Interviewer: The target is a chalcone isomerase domain-containing protein from Ochrophyta.

Target sequence: MMPTRQLFGLVALVLFSGTALAMKEPKTGINFPSTLKGAGSLTKLGVRTKGPVKVYAVGQYDGGPTFLLQMARGVGAEKMSSALADAIKPRCGDADAVEEFKEMLVKGLPNGAPKGLRMAFGTGGGKLSLTINDKSVGCVKSNSLAKAFVGVYSDKKAVCKMLPVEDTE

Starting binder: NEFLRAEFLNPENKARYPEMTQREFAEYLYRRAAGRLPTAEEQQFVERGLEHVVTDEELDEAVLDLAMAILANN

The predicted pose of the binder on its target:
Amino acid sequence: MMPTRQLFGLVALVLFSGTALAMKEPKTGINFPSTLKGAGSLTKLGVRTKGPVKVYAVGQYDGGPTFLLQMARGVGAEKMSSALADAIKPRCGDADAVEEFKEMLVKGLPNGAPKGLRMAFGTGGGKLSLTINDKSVGCVKSNSLAKAFVGVYSDKKAVCKMLPVEDTE
Amino acid sequence: NEFLRAEFLNPENKARYPEMTQREFAEYLYRRAAGRLPTAEEQQFVERGLEHVVTDEELDEAVLDLAMAILANN
Repeated sequence: MMPTRQLFGLVALVLFSGTALAMKEPKTGINFPSTLKGAGSLTKLGVRTKGPVKVYAVGQYDGGPTFLLQMARGVGAEKMSSALADAIKPRCGDADAVEEFKEMLVKGLPNGAPKGLRMAFGTGGGKLSLTINDKSVGCVKSNSLAKAFVGVYSDKKAVCKMLPVEDTE
Repeated sequence: NEFLRAEFLNPENKARYPEMTQREFAEYLYRRAAGRLPTAEEQQFVERGLEHVVTDEELDEAVLDLAMAILANN
């Protein structure tokens, strides 16, 4: 039923992926697992940029939701924590939770956030949970903080465009 | 420099930069500042000038420094 060229293209794409369970973010070349343990299925991909520079890629998973950030270049711990906190502050009325989050992130980044570092932010259960390179760092109990984190990537002033994985090719 | 800010850091230009690769950005800078395409060595020069950039402030500084350096060498 499909045109022969479209069918061959579809089959070739699947065969060349190496693992059918991963999606590549096209601007950075960073691969995201299609499912993440404890976080569900990948639904969206985005890239945080500064001009032509790609800072990190981000994958949104439907459990919580959960956001997996993968660094496209190195960023110091203080600069990374301040950048995320500054994005959260306008969305979050719980200033103490924002400060607790900053401290938790800095503590989890004793050597900063080098290229390739993975940070998973879980937002379910009235808290914001942090895992770095598959090791739990901790959580901050605040529904306001968790909702604010979701807003960083999903509201009208989101820090980057998040595209559904079926639209990212 | 007010001239360089107006040429390279105006909102229209800043909105275009995220859609460029670093190669495309170097080509853009050289066309605007030197009226030609960059050499391979000049491509690397621009790449090095962007190596530290992770904040808006660092981006603005790097763009101005690169544009100034290109103008000074032409």

Designer: Every structure and outcome here is a computed prediction, with no laboratory measurement behind it.

Interviewer: Take L59F. The binder's L59, in helix 5, rests against target K50 and G51. Is the mutant predicted to be a weaker or stronger partner?

Designer: Stronger, it appears, so it becomes the baseline. F59 keeps both contacts and reaches target P52. A broad aromatic ring probably covers this glycine-proline loop better than leucine can.

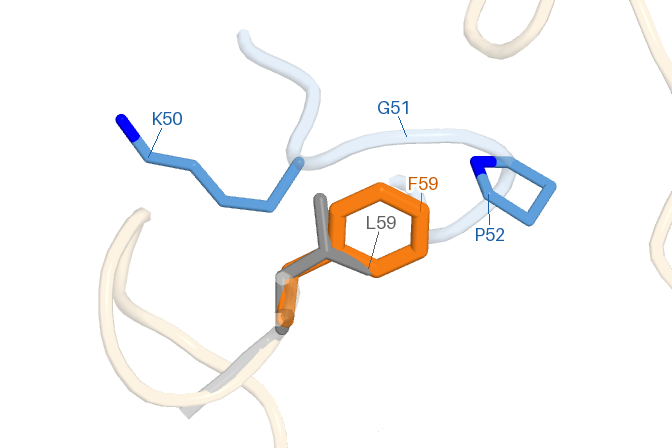
L59F beside target K50, G51 and P52, with the old side chain gray, the new one orange and target residues blue. Each close-up shows one of several predicted models, with close polar atoms joined by dashes; the text counts only contacts that most of the models share.

Interviewer: Binder Q22, in helix 3, just grazes target P52, V53 and R73. Is Q22S a predicted upgrade?

Designer: No, a downgrade. Serine makes no lasting contact, and is probably too short to reach the target.

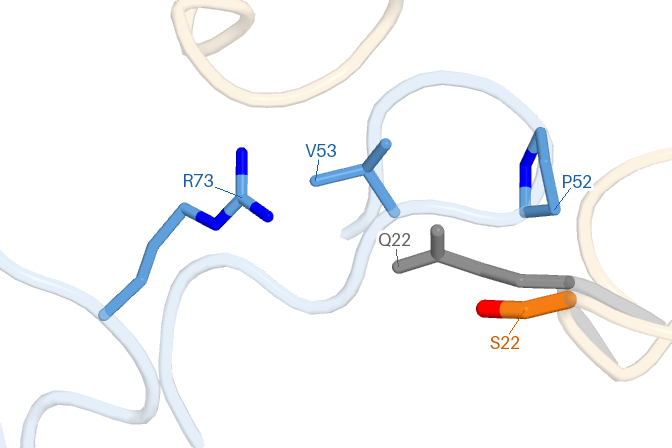
Q22S near target P52, V53 and R73.

Interviewer: Next, L50N with E58K. Binder L50, in helix 4, touches target V53 and has a backbone hydrogen bond with R73. E58, in helix 5, forms a salt bridge with target K79. Any predicted binding penalty?

Designer: Yes, a large one, and the mutant cannot be placed reliably on the target. Lysine could repel K79, and asparagine gives up a hydrophobic side chain, but their effects can't be separated.

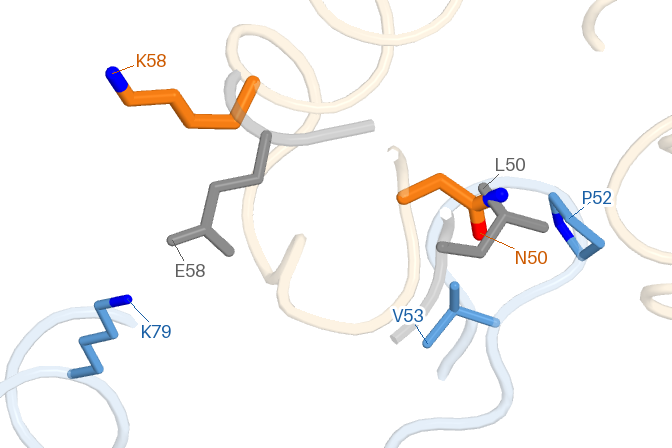
L50N and E58K with target P52, V53 and K79.

Interviewer: I only have budget for mutants predicted to improve binding. Q22L replaces that grazing glutamine, and A40E changes a helix 4 residue with no stable target contact. Does the pair qualify?

Designer: It qualifies; predicted binding goes up, and both mutations join the baseline. L22 settles against target P52, while E40 stays off the interface. More nonpolar surface against the proline is a plausible reason, though neither mutation can take the credit alone.

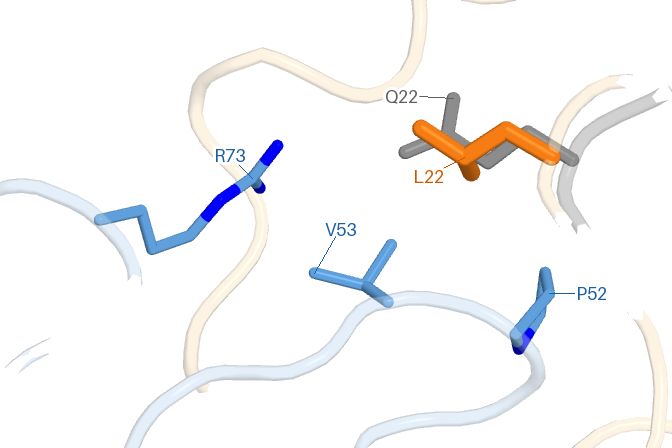
Q22L near target P52, V53 and R73.

Interviewer: Binder M68, in helix 5, has no persistent contact with the target. Does M68F retain less predicted affinity than the baseline?

Designer: No, it retains about the same. The ring finds no partner on the target either, which may be why it matters so little. M68 stays.

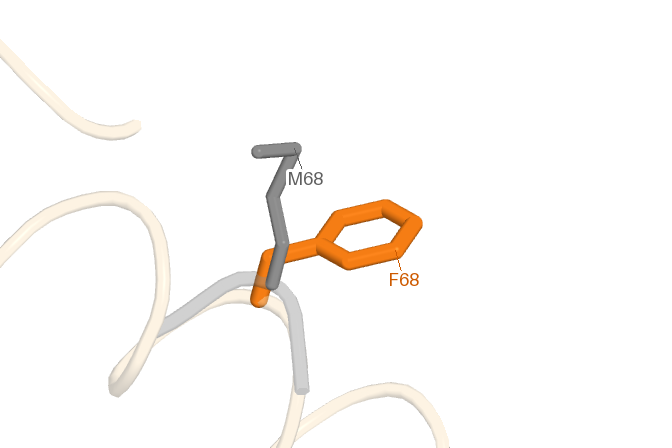
M68F, with no target residue close enough to show.

Interviewer: M20, in a binder loop, makes a backbone hydrogen bond with target K54. Is predicted binding better after M20D, or not?

Designer: It's much worse. That bond survives, but other contacts shift. Binder E19 gains contact with target G51 and a backbone hydrogen bond with K54, while losing its salt bridge to K27. Binder Y17 leaves G51, and binder V53 parts from target V53. Methionine may support the loop's shape in a way a short, charged side chain cannot.

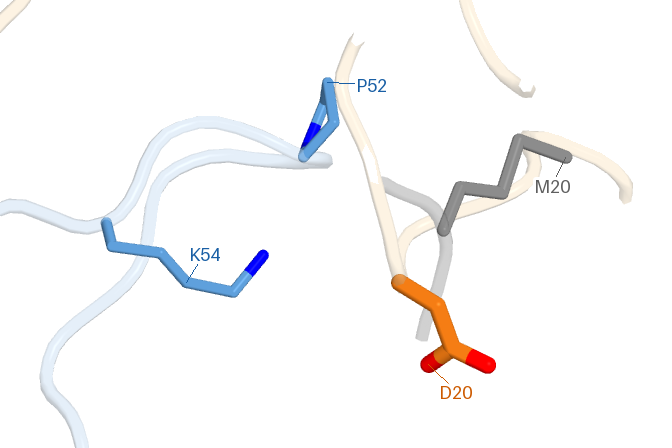
M20D beside target P52 and K54.

Interviewer: Binder Y17, in helix 2, lies against target G51. Does Y17H make a weaker or stronger partner in the prediction?

Designer: Weaker, it appears. Histidine still touches G51, but its smaller, more polar ring may cover the glycine less well.

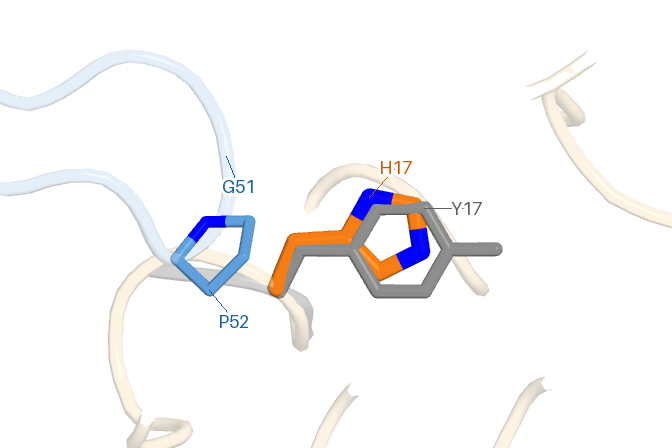
Y17H beside target G51 and P52.

Interviewer: The binder's F59 covers target K50, G51 and P52. Is F59Y a predicted upgrade?

Designer: No, a steep downgrade. Tyrosine touches the same residues, so the contacts don't explain it. Its added hydroxyl may be crowded, or buried without a hydrogen-bonding partner.

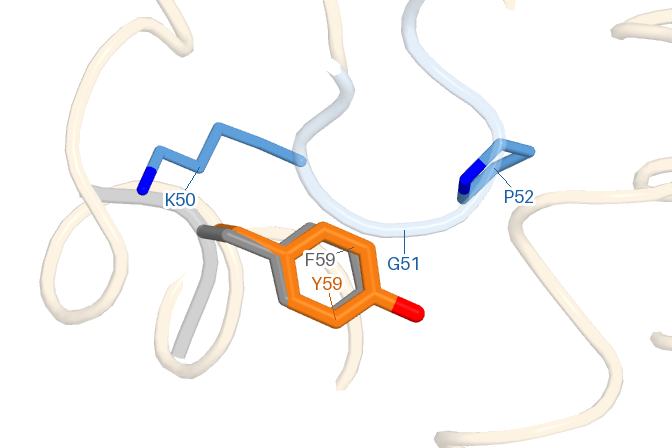
F59Y against target K50, G51 and P52.

Interviewer: Binder A33, in helix 3, makes no regular contact with the target. Any predicted penalty from A33L?

Designer: None; it's a bonus, and L33 enters the baseline. It makes no regular target contact either, so the cause is unclear. Leucine might improve packing within the binder.

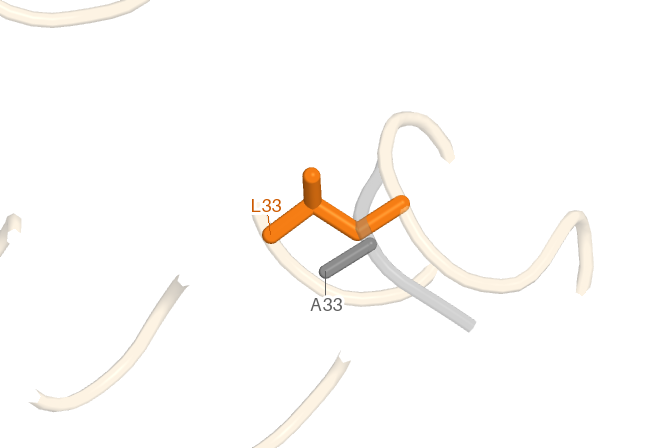
A33L, with no target residue near enough to draw.

Interviewer: On this baseline, Y17H again replaces the tyrosine lying on target G51. Does it earn a place in my budget?

Designer: It doesn't; predicted binding falls sharply. H17 still meets G51, but binder V53 loses its backbone hydrogen bond with target R73. Poorer coverage of the glycine might let the binder shift, affecting contacts some way from the mutation.

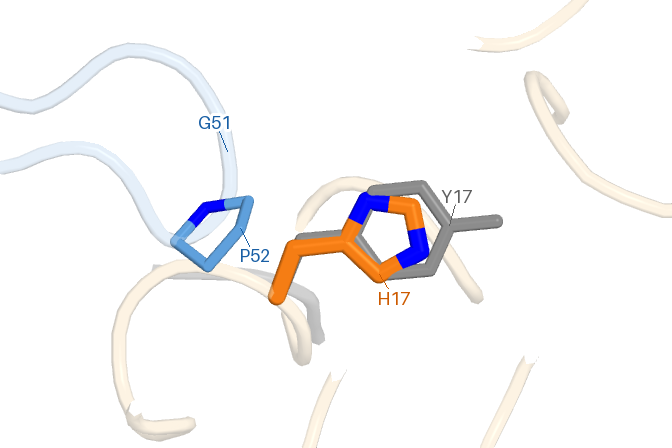
Y17H near target G51 and P52.

Interviewer: Now V54D with F59Q. Binder V54, in a loop, nestles against target V75 and K79, while F59 covers K50, G51 and P52. Does this mutant retain less predicted affinity?

Designer: Yes, far less, and no dependable bound arrangement emerges. Both hydrophobic side chains become polar, which likely weakens packing at both sites, though I can't apportion the loss.

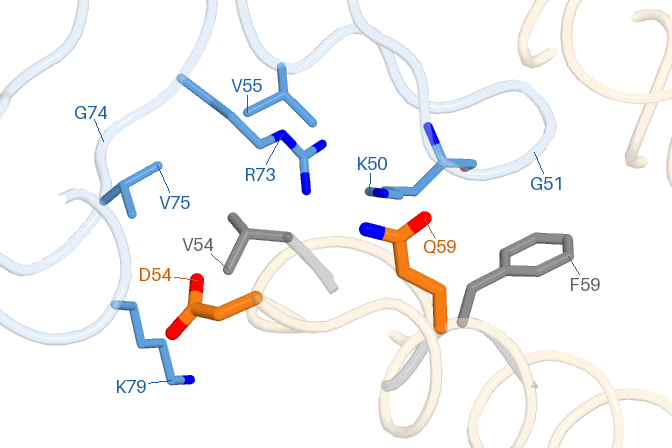
V54D and F59Q overlaid on the baseline's pose, with target K50, G51, V55, R73, G74, V75 and K79.

Interviewer: In the baseline, helix 4 residues L50 and E51 each have a backbone hydrogen bond with target R73. Is predicted binding better after L50F with E51K, or not?

Designer: It's worse. F50 keeps its bond and touches target V53, but K51 only brushes R73. Binder P18 gains contact with target G51, while L22 loses P52. Lysine beside arginine may be unfavorable, or the bulkier ring may nudge the binder; the pair leaves that open.

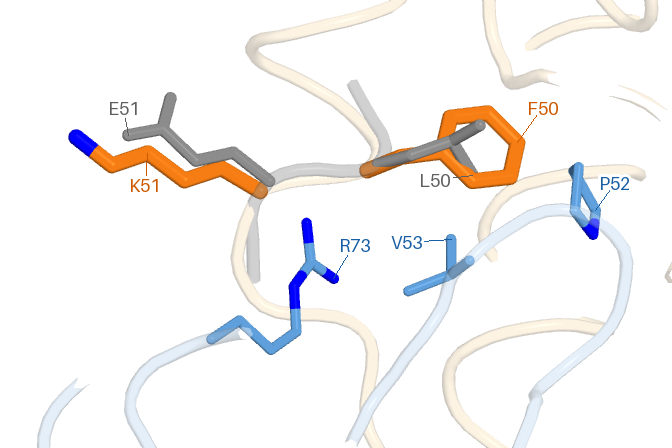
L50F and E51K with target P52, V53 and R73.

Interviewer: What about E51Y alone, at that binder glutamate bonded to target R73? A weaker or stronger predicted partner?

Designer: Weaker, it appears, although the backbone hydrogen bond remains. Tyrosine, like lysine, removes a negative charge near the arginine, so I suspect glutamate contributes some electrostatic attraction.

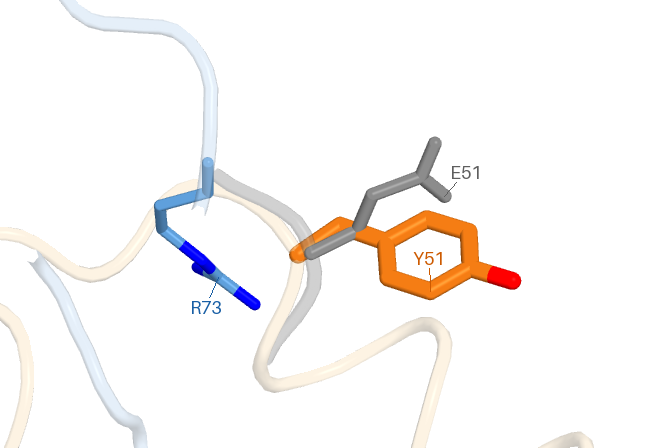
E51Y beside target R73.

Interviewer: Return to binder F59, over target K50, G51 and P52. With L33 in place, is F59Y a predicted upgrade?

Designer: No, once more a large downgrade with the same contacts. The repeat supports the idea that this site tolerates the hydroxyl poorly.

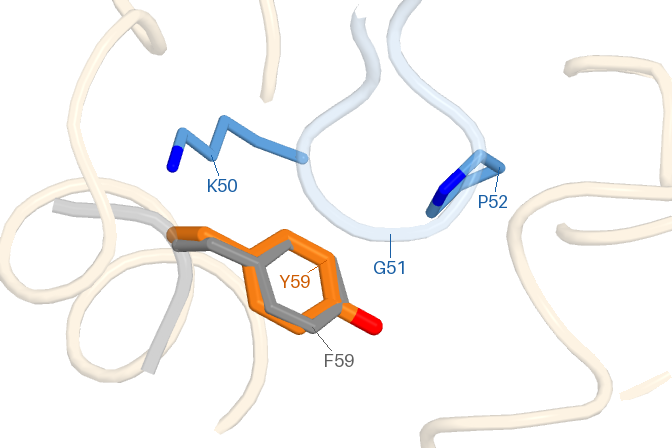
F59Y alongside target K50, G51 and P52.

Interviewer: Y17L puts leucine where the binder's tyrosine rests on target G51. Any predicted penalty?

Designer: Yes, a penalty, even though L17 touches both G51 and P52. Reaching another residue doesn't guarantee a better fit. Since histidine also falls short, tyrosine's broad ring probably suits this spot.

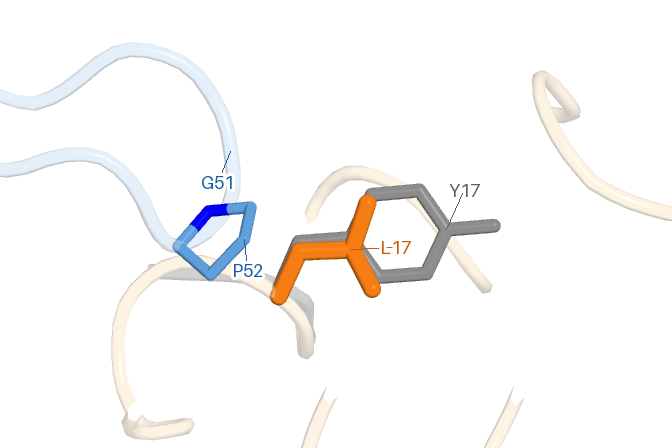
Y17L against target G51 and P52.

Interviewer: Which design comes out best overall?

Designer: The one carrying Q22L, A33L, A40E and L59F. It is predicted to bind far better than the start, with a confidently modelled interface.

Its sequence: NEFLRAEFLNPENKARYPEMTLREFAEYLYRRLAGRLPTEEEQQFVERGLEHVVTDEEFDEAVLDLAMAILANN

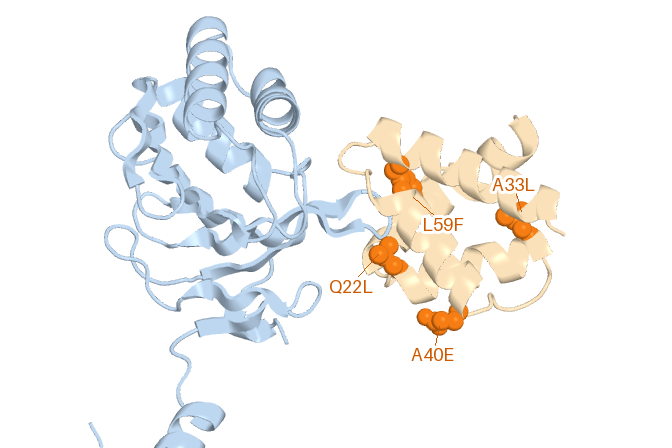
The whole final complex, with the target pale blue, the binder pale orange and side chains that differ from the start as orange spheres.

Interviewer: What does this target want from a binder?

Designer: The predictions favor close, largely nonpolar coverage of its G51-P52 loop. On the binder, that means phenylalanine at 59 and tyrosine at 17, with F25 and L22 against the proline, although L22 only appears together with E40. Binder V53 meets target V53, and V54 meets V75 and K79.

Around that patch, acidic binder residues pair with target lysines: E19 with K27, D56 with K50 and E58 with K79. Backbone hydrogen bonds tie binder P18 and M20 to target K54, and L50, E51 and V53 to R73. Methionine at 20 and glutamate at 51 look worth keeping, as does L33 away from the interface.

The predictions disfavor tyrosine at 59, aspartate at 20, serine at 22, histidine or leucine at 17, and tyrosine at 51. Judging only from paired mutations, also avoid making binder positions 50, 54 and 59 polar, or placing lysine opposite the target's R73 and K79.